How a minibinder meets the strand, helix and basic rim of a GIY-YIG domain

The surface covered here is a shallow face of a GIY-YIG domain-containing protein from Pseudomonadota. A strand edge offers its backbone, nearby helices supply a greasy patch, and a rim of arginines and lysines gives the face a strongly positive character. The binder is a minibinder of 86 residues. Each verdict on binding below is a prediction that rests on a modelled interface; the structures are computed too, and nothing has been measured.

Target sequence: MGIERIYFVYLLASRPFGTLYVGVTNDLIARSYDHRTGAIPGFTKKYGVHRLVWFEQHSSIETAMLREKRIKRWRREWKFNLIENTNRHWEDYYPRLLEAGWFAVRDSVGR
Starting binder sequence: SIEEYLKRLKKIKDPEDKGRVLFLLFHQLKERSPEAVSEYESELPFSKNGNFYYDSGSDDDDDPAYSDEELSKILRVLMEIYKKSQ

Predicted complex (target, then binder):
Amino acid sequence: MGIERIYFVYLLASRPFGTLYVGVTNDLIARSYDHRTGAIPGFTKKYGVHRLVWFEQHSSIETAMLREKRIKRWRREWKFNLIENTNRHWEDYYPRLLEAGWFAVRDSVGR
Amino acid sequence: SIEEYLKRLKKIKDPEDKGRVLFLLFHQLKERSPEAVSEYESELPFSKNGNFYYDSGSDDDDDPAYSDEELSKILRVLMEIYKKSQ
Repeated sequence: MGIERIYFVYLLASRPFGTLYVGVTNDLIARSYDHRTGAIPGFTKKYGVHRLVWFEQHSSIETAMLREKRIKRWRREWKFNLIENTNRHWEDYYPRLLEAGWFAVRDSVGR
Repeated sequence: SIEEYLKRLKKIKDPEDKGRVLFLLFHQLKERSPEAVSEYESELPFSKNGNFYYDSGSDDDDDPAYSDEELSKILRVLMEIYKKSQ
């Protein structure tokens, strides 16, 4: 039996209105943990970009990757609006993901 | 399809777009032969402990996520998986 596939496009921030980072993963908690612990070499470790400020569920890897590509090319102001539409105060979602899972966080922000 | 993504890779000049298509090819191969993908998992930057990731970089850094050398290695590994999956 094929299990329903779930993909996430997500944004990390160093701070409100700070440096932003976009990625795609199938496991938001595991990937957020890797960024926060510095297990991933590169940009996010170098600049401390690990606050999970936005994510979006997709059922297709193709749609997730298209969405990531579009967001990556957006001006910073558009990315700020995207985040603030559901996360006005730039809360870090990671603690809530650990306690309640991504499903509960998604429901709480109306997506 | 795998063959469609291979055709697209030949035409792509932008290293960021190439990385995205390689990641999509990885997923097509994972659907065809999860066992073959699992065997090479540690050689790809796309996978860790059975999960997968694509990193596109930040808006403050114009450098692509993967160098041309890294993209060539990824393609070579994916082609080994493709050969094994046939």

On the target, Tyr21 to Thr25 form the strand edge, Ile61 and Met65 the greasy patch, and Arg31, Lys69, Lys72, Arg76 and Lys79 much of the basic rim. The binder meets them with two parts. Its second helix sets Phe23 and Leu24 against Ile61 and Met65, while Asp17 and Arg20 form salt bridges with Lys69 and Glu68. The stretch from Lys48 to Asp61, a short strand flanked by loops, runs along the target's strand edge and reaches the basic rim.

The first trial is D55V, in the binder's short strand, and it is computed to be unfavorable, so the starting design stays the best design so far. Asp55 hydrogen-bonds to the target's Tyr21, packs on it, and forms a salt bridge with Arg31. Val55 keeps the packing and adds Phe43, but it has no charge or polar group to offer Arg31, which probably explains the loss.

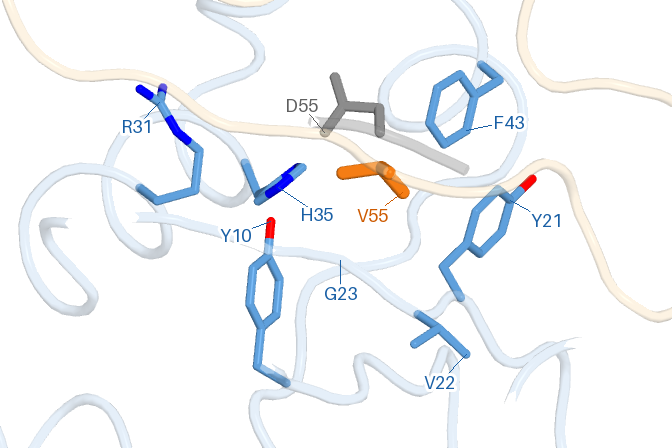
D55V, with the old side chain gray, the new one orange, and target residues, including Tyr21, Arg31 and Phe43, blue. In every panel, a dashed line is a polar contact in that particular model; only those that persist from model to model count as bonds in the text.

The next trial is D55Q at the same position. This replacement is predicted to be tolerated: it ranks about level with the best design so far and is not carried forward. Gln55 loses the charge but still hydrogen-bonds to both Tyr21 and Arg31 and still packs on Tyr21. A polar side chain that reaches both partners seems able to stand in for the aspartate.

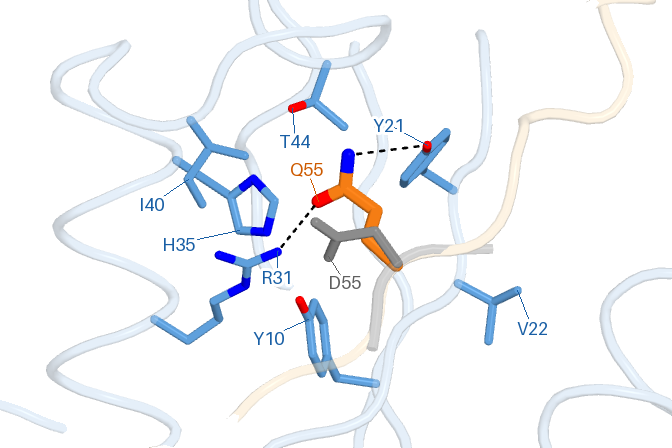
D55Q, shown with target residues including Tyr10, Tyr21 and Arg31.

Trial three, K48N, changes the loop just before the binder's strand. It is computed to be neutral, and Lys48 stays. The lysine forms a salt bridge with the target's Asp34, whereas Asn48 makes only slight contact there. Elsewhere, binder Asp14 gains a salt bridge with Arg73 and His27 a hydrogen bond to Tyr7, and these may offset what is lost.

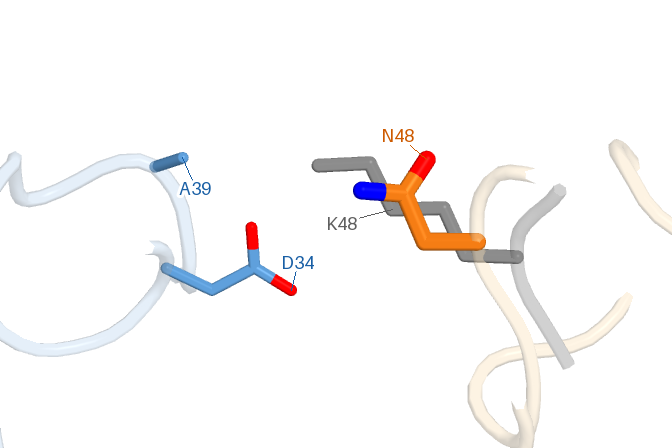
K48N, shown with the target's Asp34 and Ala39.

S56V comes next, in the loop just after the strand, and it is predicted to be damaging, so Ser56 is kept. The serine side chain hydrogen-bonds to Glu68 and to the backbone of Val22, and the residue's own backbone hydrogen-bonds to Lys72. Val56 packs on Val22 and Glu68 and pairs backbone to backbone with Val22, but the other hydrogen bonds are gone. The likely reason is that valine has no polar group to give Glu68.

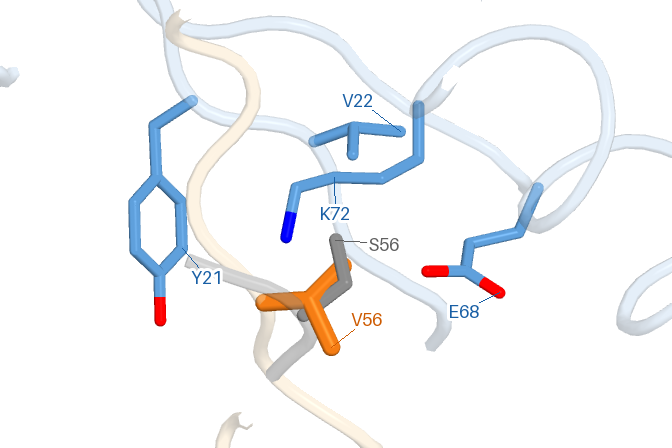
S56V, shown with the target's Tyr21, Val22, Glu68 and Lys72.

The fifth trial returns to the strand with D55P. It is predicted to be severely damaging, and the best design so far is unchanged. Pro55 makes only marginal contact with Tyr21 and Val22, and the Arg31 salt bridge disappears. The damage spreads: binder Tyr54 no longer packs on Glu68, Ser56 loses Val22, and Gly57 loses its backbone hydrogen bond to Lys72. Proline is rigid and cannot donate a backbone hydrogen bond, so it probably disturbs the strand as well as removing the charge.

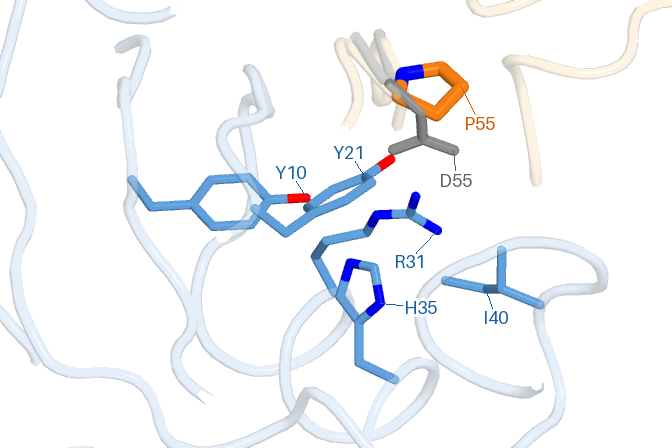
D55P, shown with target residues including Tyr10, Tyr21 and Arg31.

D60N is tried in the loop that faces the basic rim. It is computed to make almost no difference and is not adopted. Asp60 contacts Thr19 and forms a salt bridge with Arg76; Asn60 has neither and only grazes Phe43. The inference is that this salt bridge, though sensible chemistry, adds little to the predicted binding.

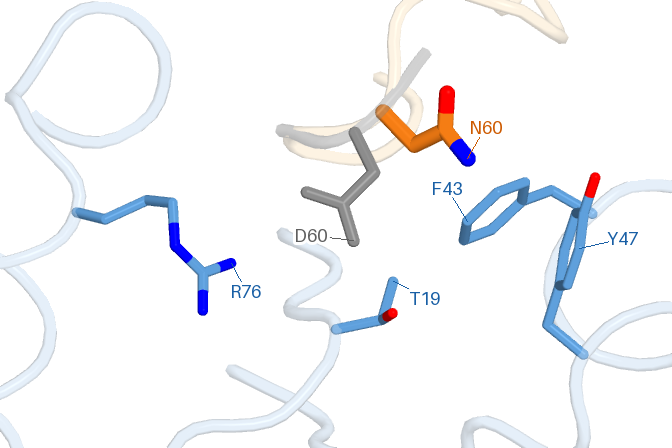
D60N, shown with the target's Thr19, Phe43, Tyr47 and Arg76.

In the second helix, the trial is F23L, and it is computed to be strongly unfavorable. Phe23 remains. It packs on both Ile61 and Met65, while Leu23 reaches only Met65. Binder Phe52 shifts toward Val24, Thr25 and Ile61 but gives up its backbone pairing with Asn26. Leucine is greasy too, so the problem is probably its smaller size, which leaves part of the patch unfilled.

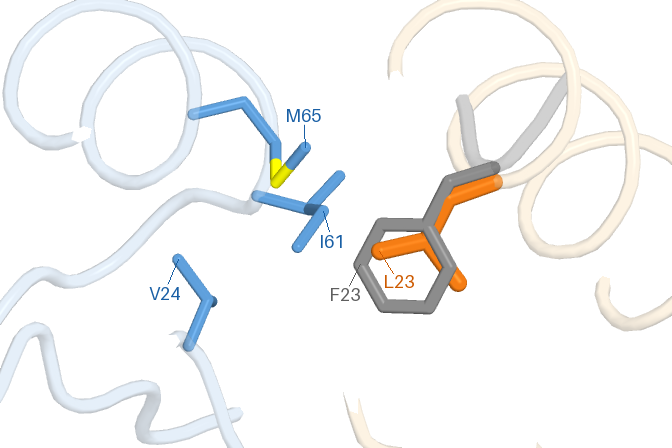
F23L, shown with the target's Val24, Ile61 and Met65.

Trial eight is S58P, in the loop beyond the strand. It is predicted to be advantageous, and it is carried forward as the best design so far. Ser58 packs on Phe43 and makes a backbone hydrogen bond to Lys72. Pro58 keeps both and also packs on Tyr21. Its greasier ring probably suits these two aromatic residues better than a small polar serine does. Binder His27 also gains a hydrogen bond to Tyr7, and Asp55 one to Tyr10.

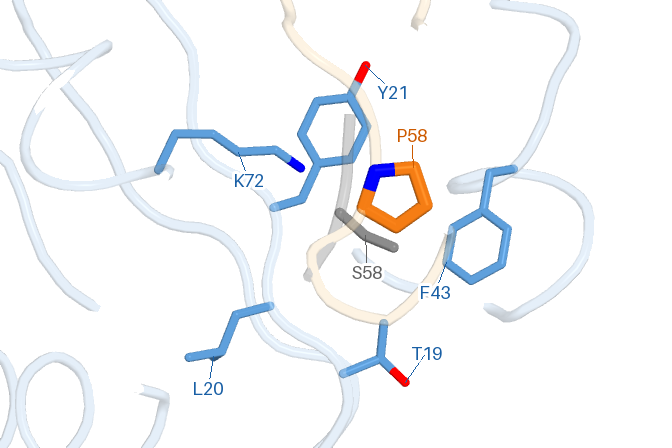
S58P, shown with the target's Thr19, Leu20, Tyr21, Phe43 and Lys72.

Now K48P is made on that improved design, and it is predicted to be severely damaging, so it is dropped. Lys48 packs on Asp34 and pairs with its charge; Pro48 packs on Ile40 instead. Binder Asn51, three residues along, loses its contacts with Asn26. Since K48N also gives up the salt bridge at no predicted cost, the harm more likely comes from proline's rigidity in this loop than from the missing charge.

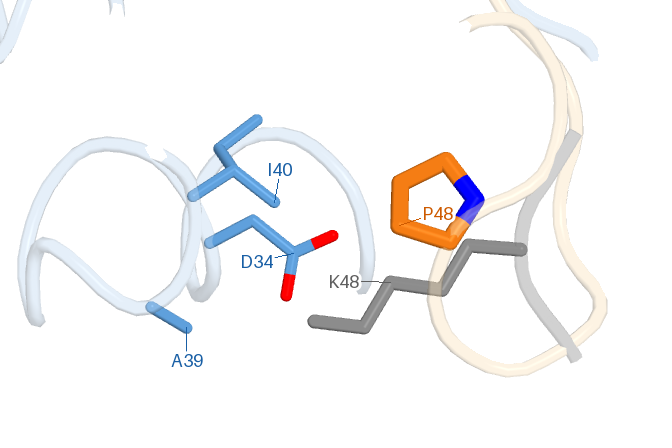
K48P, shown with the target's Asp34, Ala39 and Ile40.

D63E follows, further along the acidic loop. It is computed to be neutral, and Asp63 stays. Neither the aspartate nor the glutamate has a lasting contact with the target, and both carry the same charge, so little change is to be expected.

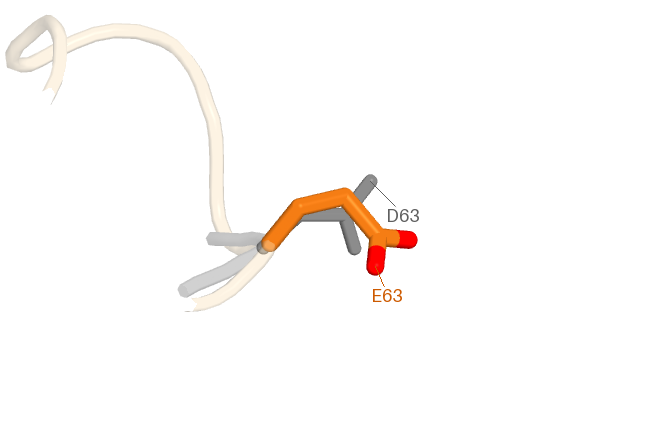
D63E, a position with no target residue close enough to be drawn.

D55N revisits the strand, and it is computed to be unfavorable; Asp55 is retained. In the best design so far, Asp55 hydrogen-bonds to Tyr10, packs on Tyr21 and forms a salt bridge with Arg31. Asn55 packs on Tyr21 and hydrogen-bonds to it, but has no contact with Arg31. Asparagine is neutral and shorter than glutamine, which may be why it fails to hold the arginine.

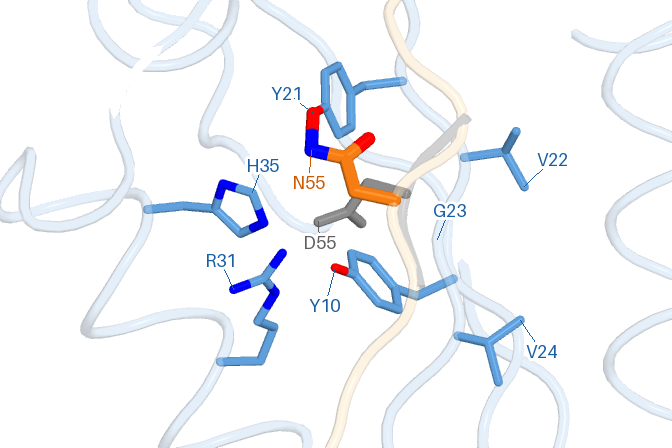
D55N, shown with target residues including Tyr10, Tyr21 and Arg31.

The neighboring residue is changed in Y54F, which is predicted to be tolerated, with no real gain or loss, and is not carried forward. Tyr54 pairs with Val24 through its backbone and packs on Met65 and Glu68, and Phe54 does all of this too. The tyrosine's hydroxyl has no listed partner on the target, so losing it plausibly costs nothing.

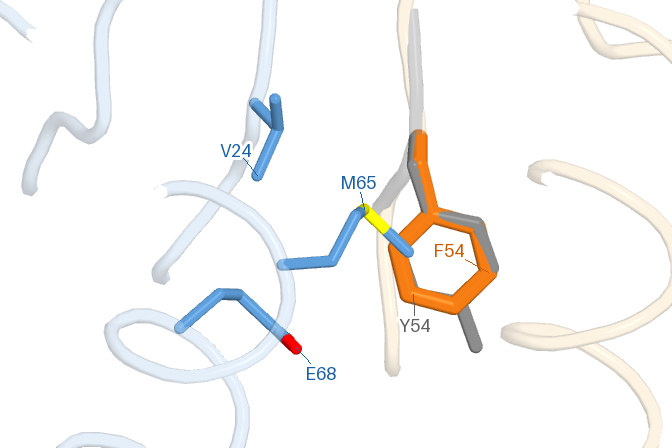
Y54F, shown with the target's Val24, Met65 and Glu68.

With D55E, the strand position keeps its charge on a longer side chain. The replacement is computed to be on a par with the best design so far, which stands. Glu55 holds the Arg31 salt bridge, packs on Tyr21, and hydrogen-bonds to Tyr21 and His35. Keeping the acid near Arg31 probably preserves what matters.

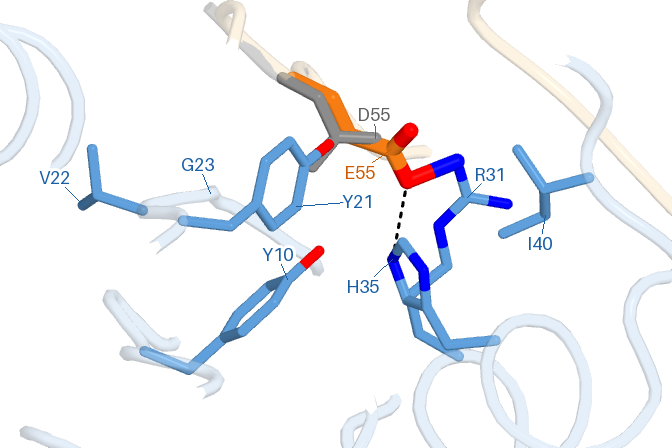
D55E, shown with target residues including Tyr21, Arg31 and His35.

E31K, in the second helix, reverses a charge. It is predicted to be damaging, and Glu31 is kept. The glutamate forms a salt bridge with the target's Arg5, while Lys31 has no lasting contact. A positive side chain facing a positive arginine would be expected to repel it.

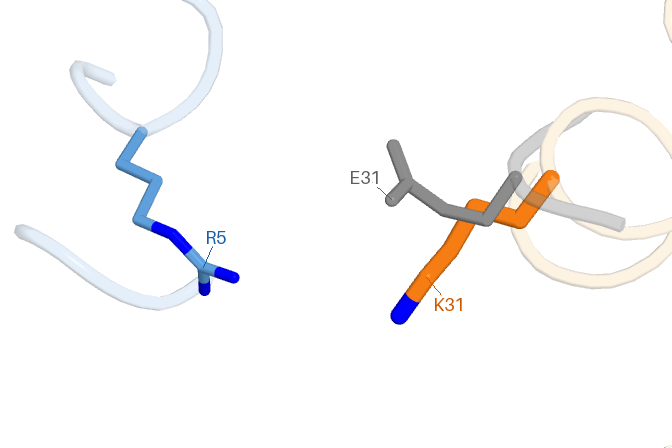
E31K, shown with the target's Arg5.

F52I is made in the loop leading into the strand. It is predicted to be advantageous and becomes the best design so far, joining S58P. Phe52 packs on Tyr7 and Asn26 and hydrogen-bonds through its backbone to Thr25 and Asn26. Ile52 keeps every one of these contacts, so they do not explain the gain.

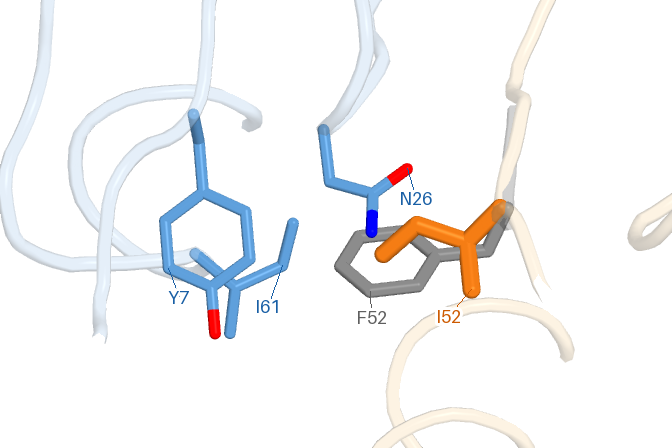
F52I, shown with the target's Tyr7, Asn26 and Ile61.

P58L then tests another greasy side chain at position 58. It is computed to be neutral, and Pro58 stays. Leu58 packs more widely, on Thr19, Tyr21, Phe43 and Tyr47, and keeps the backbone hydrogen bond to Lys72. However, binder Asn51 loses its hydrogen bond to Asn26 and Asp55 loses one to Tyr10, which may cancel the extra packing.

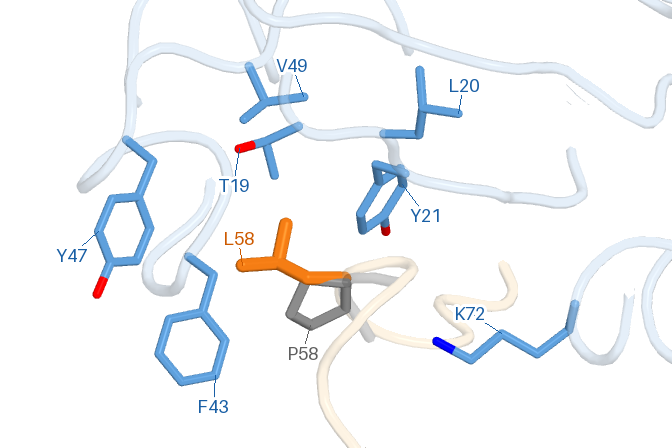
P58L, shown with target residues including Thr19, Tyr21, Phe43 and Tyr47.

Y54K returns to the strand, and it is predicted to be severely damaging, so Tyr54 remains. The model does not settle on a dependable placement for this variant, which means its contacts cannot be read. A plausible reason is that lysine lacks the aromatic ring that both tyrosine and phenylalanine lay against Met65.

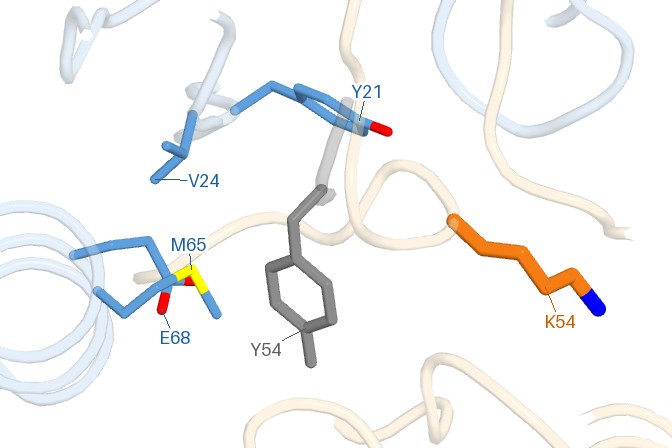
Y54K, laid onto the earlier design's pose, with the target's Tyr21, Val24, Met65 and Glu68.

The overall best is therefore the starting design with S58P/F52I, computed to be far better than the start.

Final binder sequence: SIEEYLKRLKKIKDPEDKGRVLFLLFHQLKERSPEAVSEYESELPFSKNGNIYYDSGPDDDDDPAYSDEELSKILRVLMEIYKKSQ

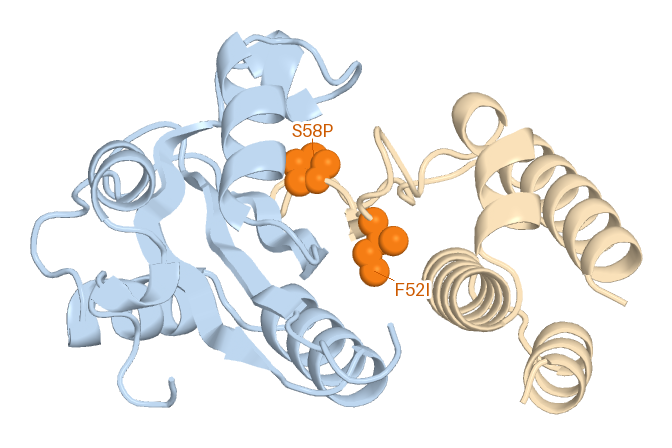
The whole final complex, with the target pale blue, the binder pale orange, and the changed side chains as orange spheres.

What this target wants, as far as the predictions favor anything, is a binder that matches its greasy patch, its strand edge and selected charges. Position 23 favors a large aromatic side chain against Ile61 and Met65; leucine falls well short. Position 54 also favors an aromatic ring, with or without the hydroxyl, and lysine is to be avoided.

Position 55 needs a side chain that can hold Arg31. Aspartate, glutamate and glutamine all do so and rank alike, while valine, asparagine and proline lose that contact and rank lower. Position 56 favors a small polar serine over valine, and position 31 favors an acid facing Arg5 over a lysine.

At position 58, proline is preferred to serine, and leucine does as well as proline, so a greasy side chain near Tyr21 and Phe43 appears to help. At position 52 isoleucine is preferred to phenylalanine, for reasons the contacts leave open.

Not every salt bridge pays. Losing the one at position 48 or at position 60 to asparagine costs nothing noticeable in the predictions. Proline depends on its setting: favored at 58, but strongly disfavored at 48 and 55, where neighboring contacts are lost along with its own.